# Shaping a minibinder for a bacterial B3/B4 domain

The target is a bacterial B3/B4 tRNA-binding domain-containing protein, possibly one domain of a longer chain. Its binding site consists mainly of helices and neighboring loops, which an 85-residue minibinder meets with four strands and several loops.

Target sequence: MDFFVNEAGDTAKCSIGILVMENIQSVSSEDKLMLVKQEFEDTIRSKYGQATRGELKALHPMDAYVSYYKKFGYTYHVLPQLESVIKGKTIPSGLPLVEAMFMAELKNMLLTASHDLDKIKAPLSLKISTGSESFTTLNGHNVKTIPCDIMIADQEAVISTILRGPDMRTAITEHTTRVIYTVYAPFGVEEQLVCEHLRDIESYVRILSEESVACLNQFIK

Starting binder sequence: MTFDIWAYIFTEEGEEHLFVKIRSSEGYVAFLVFKIKDDGSLKVDFAPFYSPGEVEVKMLNDDGEFRVTINGEPFEITADIGFSD

Structure prediction before any mutation:
């Protein structure tokens, strides 16, 4: 079991959740998550419609990620994404495997990335970035990592960092049949929240592709 | 490829920020966060998600109008006013 190596050890103060889903069939029909998504959006608006920004920032585990991002002078993007749904916008539809991730992120507030497992050169490793590493993010820009940020790399390159997000090389496509979801759980984020989050992602992926299977589901402290 | 683009301005610790959500007809999504500096220029705060290539964002005026350029194609949008601190 050397698929994932924690090279940073205790110094990162960040645990990782991992879910691998395989046997994903091509989804060519209507958005199968649409009704679940609409019900969830309505729940968000009912639950948070009167909330202030300060109250949203104080929600657990939102507060742990807001705190992490603030140390570097950045905004945890899940917060304004949640605010957009409260204001009446929808969770984006498009690539179904990515939509599943967005739904789970907004439900559980846990920072998640998704990658095409067939593009990964295992093993994966958790590292503390030096700021000298470079990779191409999903937005097409070649960026350097931010010093002291937490990153996950495969044998070829960085595949995501907390502050820069996921890479383009391993991006999900409409042809993806094997997906890995990674969850950054910095200090203050409990294992139980990560486990519940991974179960939610698995359930959404099974709605999209009933024959899909979870081949790996673990929390790495 | 077509794009659905939405934006809103929010205030965090006394500084204005711009959140931009981009969705493409092919299912790519980007969430971009910028700090809006006093001179109207934008500093990238967080841009973790795929857009279909190069994305530039520029403020056009003080009335919440922005230009988003995706691979050289411009889109002019008006940002909603977001949550206050």
């Amino acid at each position: 079991m050397d698929f994932f190596v924690n090279e940073a050890g205790d110094t990162a103060k960040c645990s990782i959740g991992i879910l691998v889903m395989e046997n994903i069939q091509s989804v060519s029909s209507e958005d199968k998550l649409m009704l679940v998504k609409q019900e969830f959006e309505d729940t968000i608006r009912s639950k948070y419609g009167q909330a202030t920004r300060g109250e949203l920032k104080a929600l657990h585990p939102m507060d742990a990620y807001v705190s992490y991002y603030k140390k570097f002078g950045y905004t945890y993007h899940v917060l304004p994404q949640l605010e957009s749904v409260i204001k009446g916008k929808t969770i984006p539809s498009g690539l179904p495997l990515v939509e599943a991730m967005f739904m789970a992120e907004l439900k559980n507030m846990l920072l998640t990335a998704s990658h095409d497992l067939d593009k990964i050169k295992a093993p994966l490793s958790l590292k503390i970035s030096t700021g000298s590493e470079s990779f191409t993010t999903l937005n097409g820009h070649n960026v350097k990592t931010i010093p002291c940020d937490i990153m996950i790399a495969d044998q070829e390159a960085v595949i995501s960092t907390i502050l820069r997000g996921p890479d383009m090389r391993t991006a999900i496509t409409e042809h993806t049949t094997r997906v890995i979801y990674t969850v950054y759980a910095p200090f203050g984020v409990e294992e139980q929240l990560v486990c519940e989050h991974l179960r939610d992602i698995e359930s959404y992926v099974r709605i999209l592709s009933e024959e899909s299977v979870a081949c790996l589901n673990q929390f790495i402290k | 490829m077509t794009f659905d683009i939405w934006a809103y301005i929010f205030t965090e610790e006394g500084e204005e920020h711009l959140f931009v959500k981009i969705r493409s007809s092919e299912g790519y999504v980007a969430f971009l966060v910028f700090k809006i500096k006093d001179d109207g220029s934008l500093k990238v705060d967080f841009a973790p998600f795929y857009s279909p290539g190069e994305v530039e964002v520029k403020m056009l005026n003080d009335d919440g109008e922005f230009r988003v350029t995706i691979n050289g194609e411009p889109f002019e949008i008006t940002a909603d006013i977001g949550f206050s601190d």

The target offers nonpolar surface at P80, P92 and F102, polar groups at T75, Q81 and S84, and positive charge at R53, K57 and K70. All structures and effects on binding come from computational predictions of the interface, not from measurement. Each candidate is built on and compared with the baseline, the best design so far.

## The P80 helix and its charged flank

The first candidate carries F19->T, and its predicted affinity falls far below that of the starting design. Binder F19, on strand 2, rests against target P80 and Q81. Threonine is probably too short to cover the same surface, although the variant cannot be placed reliably enough to show this.

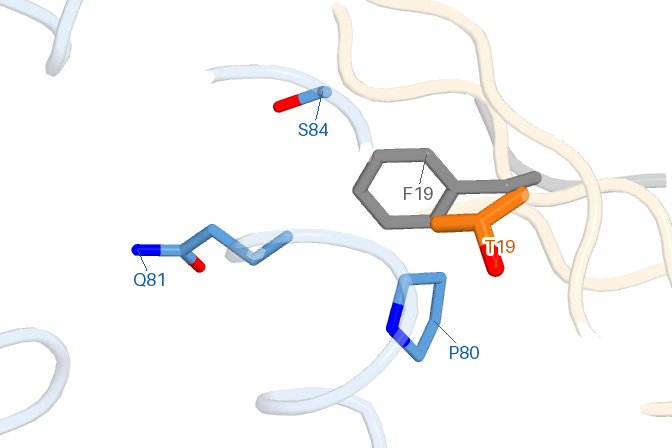
Binder F19->T is overlaid on the earlier pose near target P80, Q81 and S84, with the old side chain gray, the new one orange and target residues blue. Dashes in these pictures mark polar contacts in a single prediction; a bond that most other predictions lack is treated as absent in the text.

The Y8->R/E12->I candidate is expected to bind far less strongly. On binder strand 1, Y8 touches target P80 and hydrogen-bonds to E83, while binder E12 forms salt bridges with target R53 and K57. The changes remove both a ring and a negative charge, and either loss could explain why no dependable complex emerges.

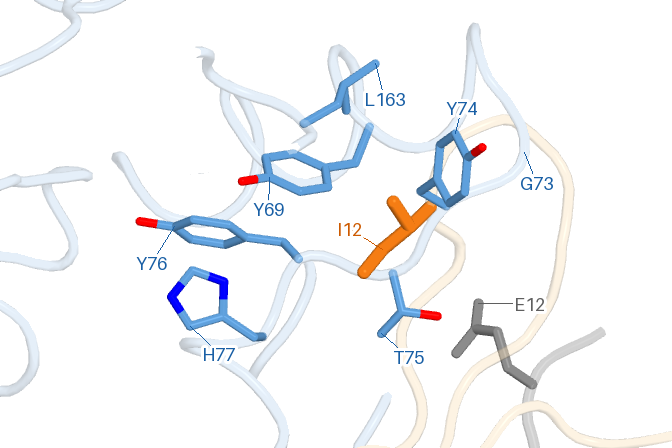
Binder E12->I is overlaid on the earlier pose, with target Y69, Y74, T75 and H77 among the residues drawn.

For H17->E/D85->V, the computed binding verdict is strongly unfavorable. Binder H17, on strand 2, only grazes target T75, and the binder's terminal D85 only grazes target R53. Such marginal contacts do not explain the result, and the variant's placement is uncertain.

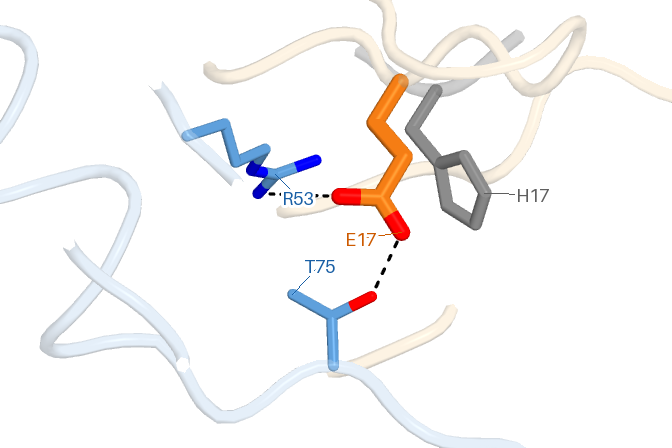
Binder H17->E is shown with target R53 and T75.

## Around P92 and K87

With R23->Q, modelled affinity improves over the baseline. Binder R23, on strand 2, lies against target P92. Glutamine keeps that contact and adds a hydrogen bond to the backbone of target S93. Its amide suits an exposed loop backbone, which plausibly accounts for the gain. Q23 is carried forward.

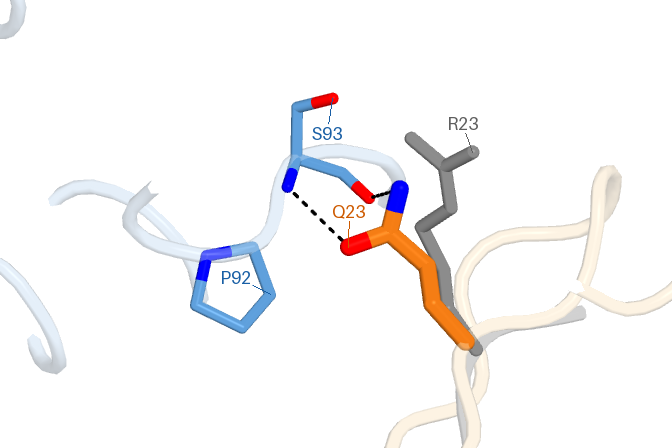
Binder R23->Q is shown beside target P92 and S93.

The Y8->S/F31->R candidate is predicted to bind much more weakly. Binder Y8 contacts target P80 and E83, and binder F31, on strand 3, fits against target Q81, P92 and F102. No trustworthy arrangement is found for the variant. Serine may leave a gap, and arginine may force a charge into a largely nonpolar patch, but their effects cannot be separated.

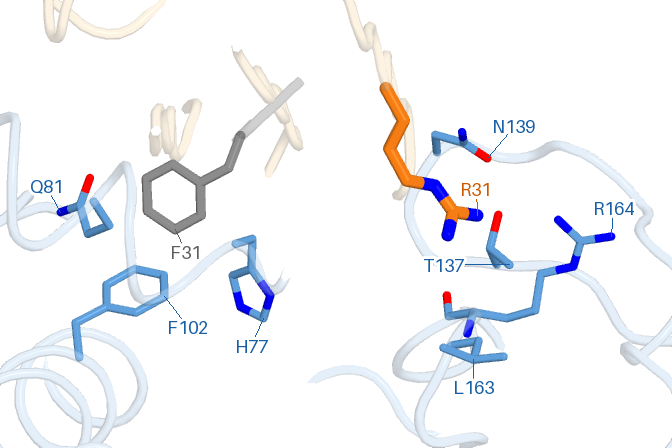
Binder F31->R is overlaid on the earlier pose among target residues including H77, Q81 and F102.

For I81->W, the predicted effect on binding is neutral. This binder loop residue hydrogen-bonds to target K87 through its backbone both before and after the change, so its side chain appears to matter little. The baseline keeps isoleucine.

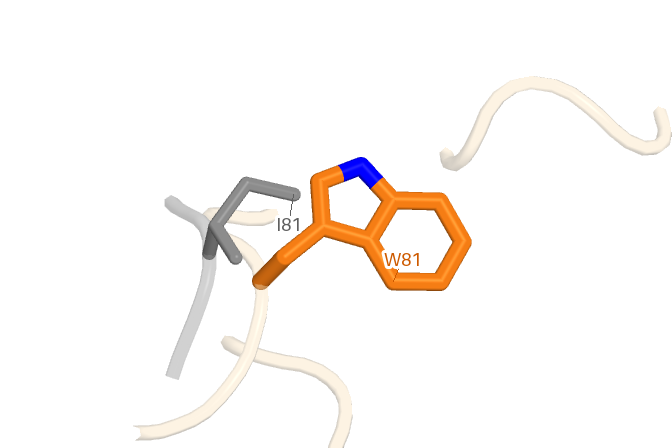
Binder I81->W is shown with no target residue near enough to draw.

## P80 and the R53–K57 pair

With F19->D, computed affinity drops far below the baseline. The binder ring that covers target P80 is gone, and no reliable binding geometry remains. Aspartate is short and costly to bury, so this result, like that for threonine, suggests a need for nonpolar bulk.

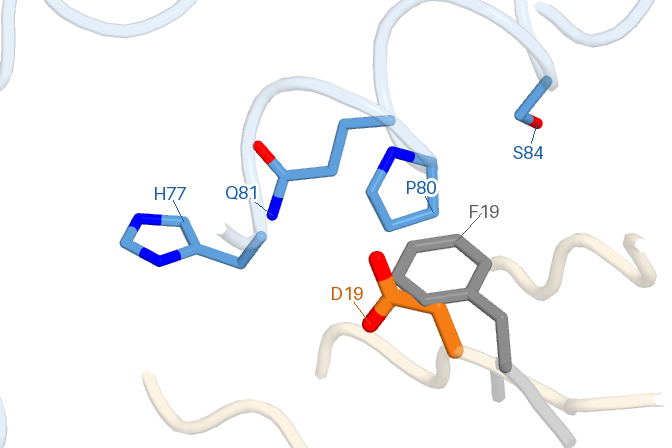
Binder F19->D is shown with target H77, P80, Q81 and S84.

The Y8->K/F49->L candidate is expected to bind far more weakly. In the baseline, binder Y8 meets target P80 and E83, while binder loop residue F49 leans on target N139. Lysine could in principle pair with the target glutamate, but the prediction settles on no convincing complex. The loss of either flat ring may be responsible.

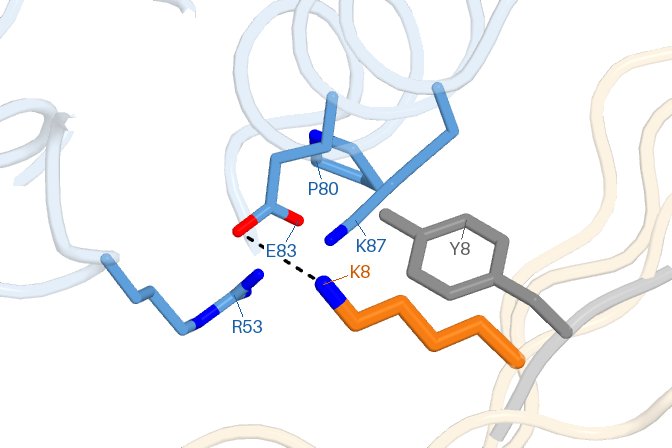
Binder Y8->K is shown with target R53, P80, E83 and K87.

For E12->M, the modelled verdict on binding is sharply unfavorable. Uncharged methionine cannot replace the salt bridges from binder E12 to target R53 and K57, and the variant has no well-defined placement. Because this change stands alone, it points to a need for negative charge here.

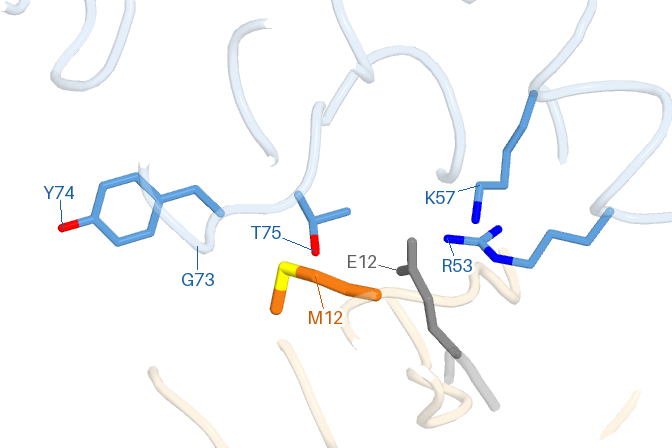
Binder E12->M is overlaid on the earlier pose, with target R53, K57 and T75 among the residues drawn.

## The T75 loop and the central rings

With D45->T/G53->L, predicted affinity rises above the baseline. On strand 4, binder D45 hydrogen-bonds to both the backbone and side chain of target T75. Threonine keeps a bond to that side chain and pairs with the residue backbone to backbone, perhaps helped by its preference for strand geometry.

Binder loop position 53 only brushes target N139 as either glycine or leucine. Meanwhile, binder Y50 exchanges contact with target L138 for a hydrogen bond to target H77. Neither change can be credited alone, and both join the baseline.

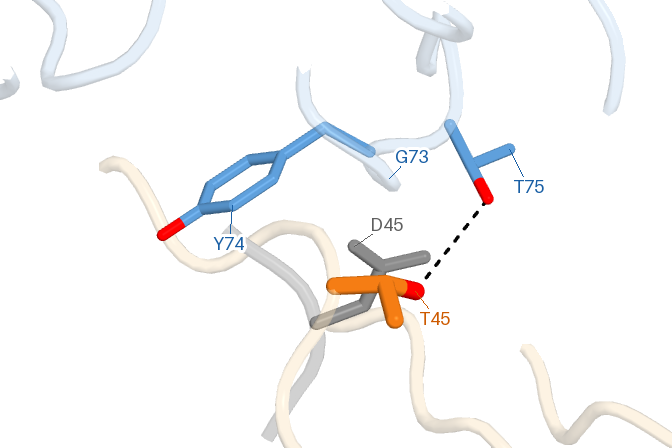
Binder D45->T is shown beside target G73, Y74 and T75.

The F19->Y candidate is predicted to bind less strongly. Binder F19 touches target P80 and Q81 in this baseline, whereas tyrosine retains only the proline contact. The penalty is smaller than with threonine or aspartate, suggesting that the ring is useful but the added hydroxyl fits poorly.

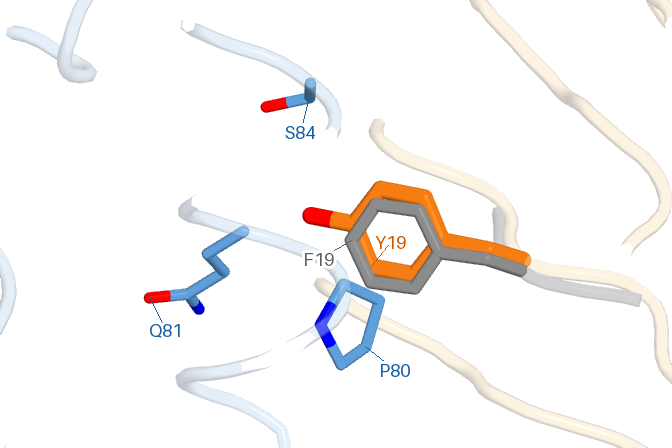
Binder F19->Y is shown with target P80, Q81 and S84.

For E13->D/F31->Y, the binding prediction is unfavorable. Binder loop residue 13 keeps its salt bridge to target K70. Binder Y31 still meets target Q81, P92 and F102, and adds a hydrogen bond to the glutamine. The contacts do not explain the decline, though a partly buried hydroxyl can cost more in lost hydration than its bond repays.

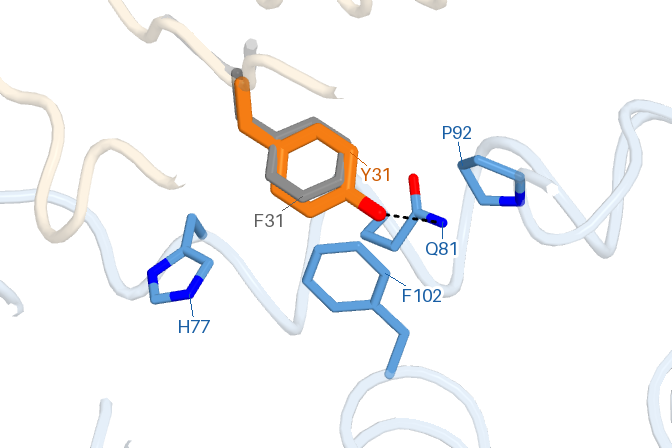
Binder F31->Y is shown with target H77, Q81, P92 and F102.

## The basic rim and neighboring patches

With W6->N/E12->D, computed affinity improves on the baseline. On strand 1, binder W6 spans target S84, K87 and K89, while asparagine touches only K89. Binder D12 preserves both salt bridges and also lies against target R53.

Elsewhere, binder E13 and D80 gain salt bridges to target K57 and K89, respectively, and binder F10 gains contact with target P80. Hydrogen bonds from binder K21 to target S84 and from binder I81 to target K87 disappear. The binder may be settling into better charge pairing, although neither change is tested alone. Both are carried forward.

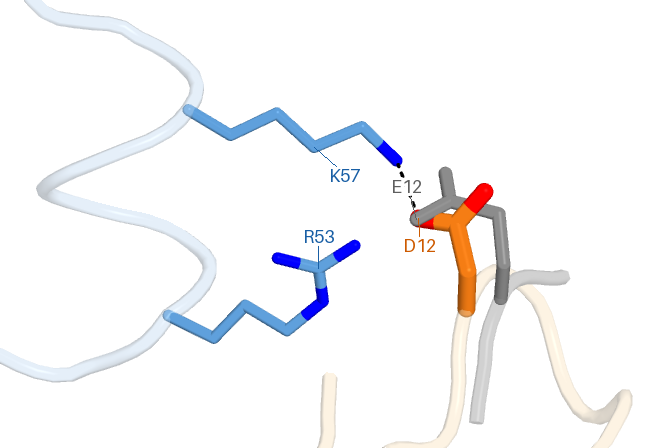
Binder E12->D is shown with target R53 and K57.

The E13->Y/F31->W candidate is expected to bind much less strongly. Tyrosine cannot maintain the salt bridges from binder E13 to target K57 and K70, and tryptophan may crowd the space bounded by target Q81, P92 and F102. Without a credible structure for the variant, both explanations remain tentative.

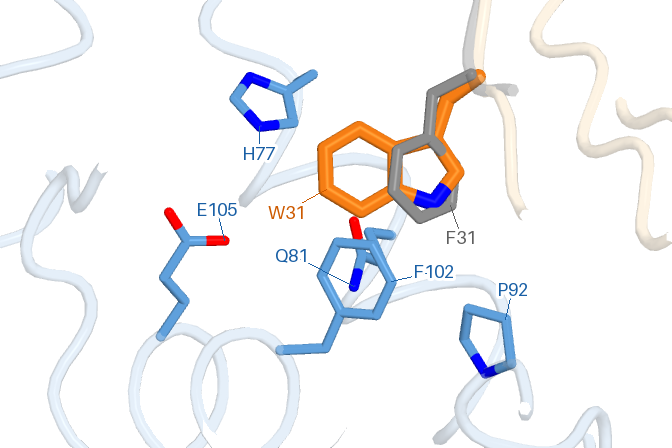
Binder F31->W is overlaid on the earlier pose near target residues including Q81, P92 and F102.

For F46->A, the computed binding verdict is neutral. Binder F46, on strand 4, rests on target Y69 and H77, whereas alanine scarcely reaches target T75 and H77. Binder T45 also loses contact with target Y74. New contacts from binder P48 to target H77 and from binder Y50 to target V98 may compensate. The baseline retains F46.

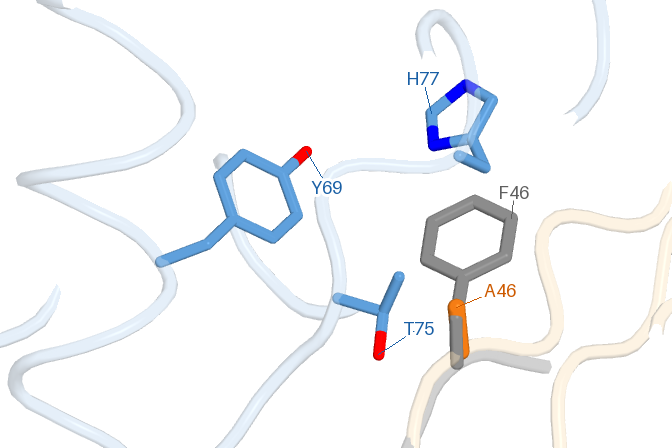
Binder F46->A is shown with target Y69, T75 and H77.

## The helix face and outer loops

With Y8->H, modelled affinity exceeds the baseline. Binder Y8 touches target P80, E83 and S84, with hydrogen bonds to the first two. Histidine keeps only the packing against target P80 and S84, so the contacts offer no clear reason for the gain. A smaller ring may simply sit more comfortably. H8 enters the baseline.

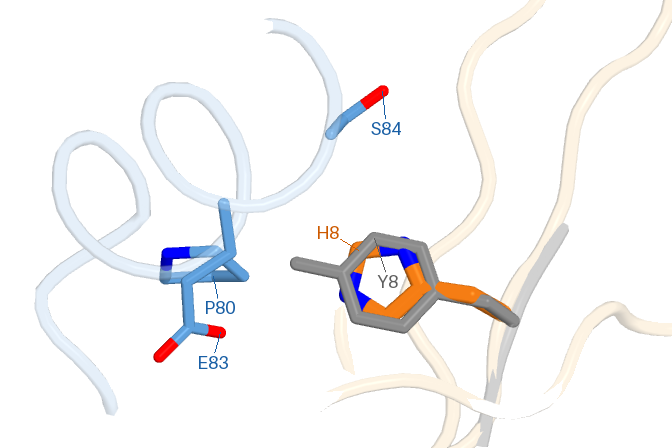
Binder Y8->H is shown with target P80, E83 and S84.

The D12->Q/E54->Q candidate is predicted to bind far less strongly. Binder D12 pairs with target R53 and K57, and binder loop residue E54 touches and hydrogen-bonds to target H141. With both acids neutralized, the complex cannot be modelled with confidence. Lost charge at binder position 12 would fit the methionine result, but the second change may contribute.

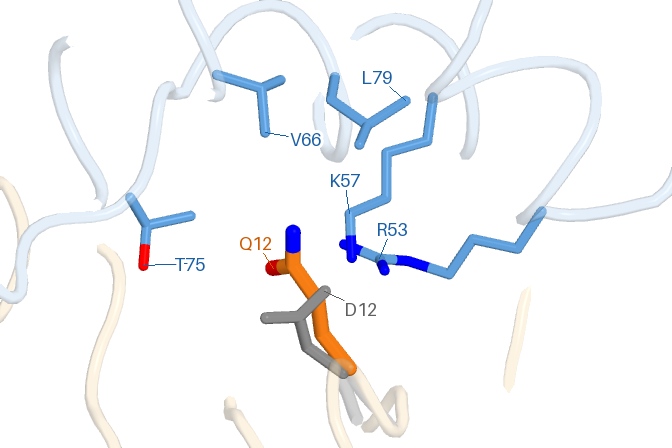
Binder D12->Q is overlaid on the earlier pose, with target R53 and K57 among the residues drawn.

For P48->Y/F49->W, the predicted binding verdict is neutral. In this binder loop, position 48 trades target R164 for G165 and P166, while tryptophan reaches target L138 as well as N139. Binder Y50 gains contact with target V98 but loses its hydrogen bond to target H77. Gains and losses may cancel, and neither change is kept.

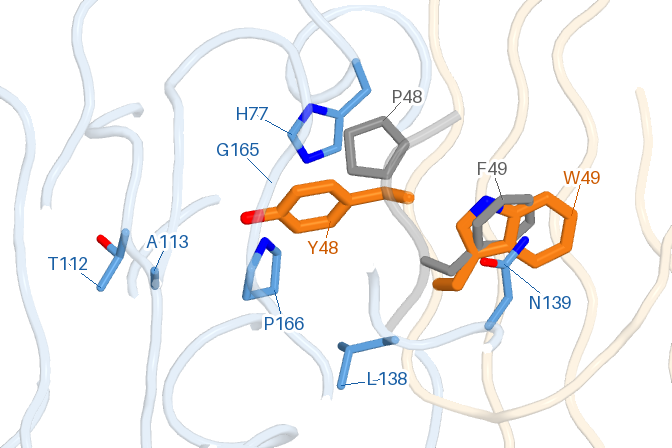
Binder P48->Y/F49->W is shown with target residues including L138, N139, G165 and P166.

## The interface as a whole

The best design combines W6->N/Y8->H/E12->D/R23->Q/D45->T/G53->L. It ranks far above the start in predicted binding, and its interface is modelled with confidence.

Final binder sequence: MTFDINAHIFTDEGEEHLFVKIQSSEGYVAFLVFKIKDDGSLKVTFAPFYSPLEVEVKMLNDDGEFRVTINGEPFEITADIGFSD

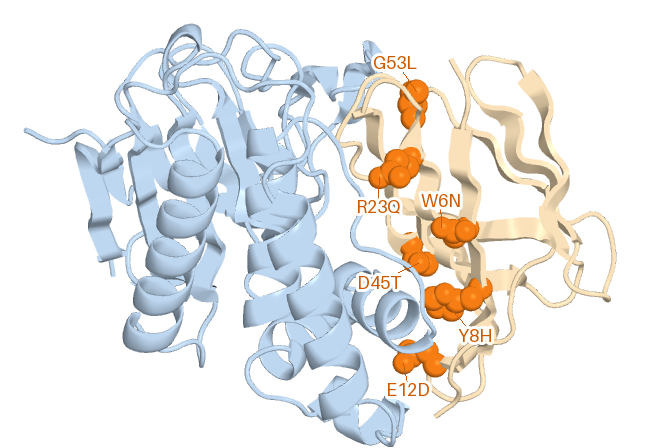
The final complex shows the target in pale blue and the binder in pale orange, with side chains that differ from the start as orange spheres.

The predictions favor a nonpolar center with an acidic flank. Binder position 19 does best as phenylalanine against target P80 and Q81, and position 12 as an acid facing target R53 and K57. Binder F31, against target P92 and F102, and binder E13, beside the target lysines, also appear worth preserving, though that evidence comes from paired changes.

Around this center, the favored binder residues are a compact histidine ring at 8, glutamine at 23 to reach the target backbone, and threonine at 45, tested only alongside leucine at 53. Binder positions 46, 48, 49 and 81 tolerate the substitutions in the neutral candidates without benefit. The predictions argue against small or polar residues at binder position 19, against removing the charge at 12 and, less directly, against adding charge, a hydroxyl or bulk at 31.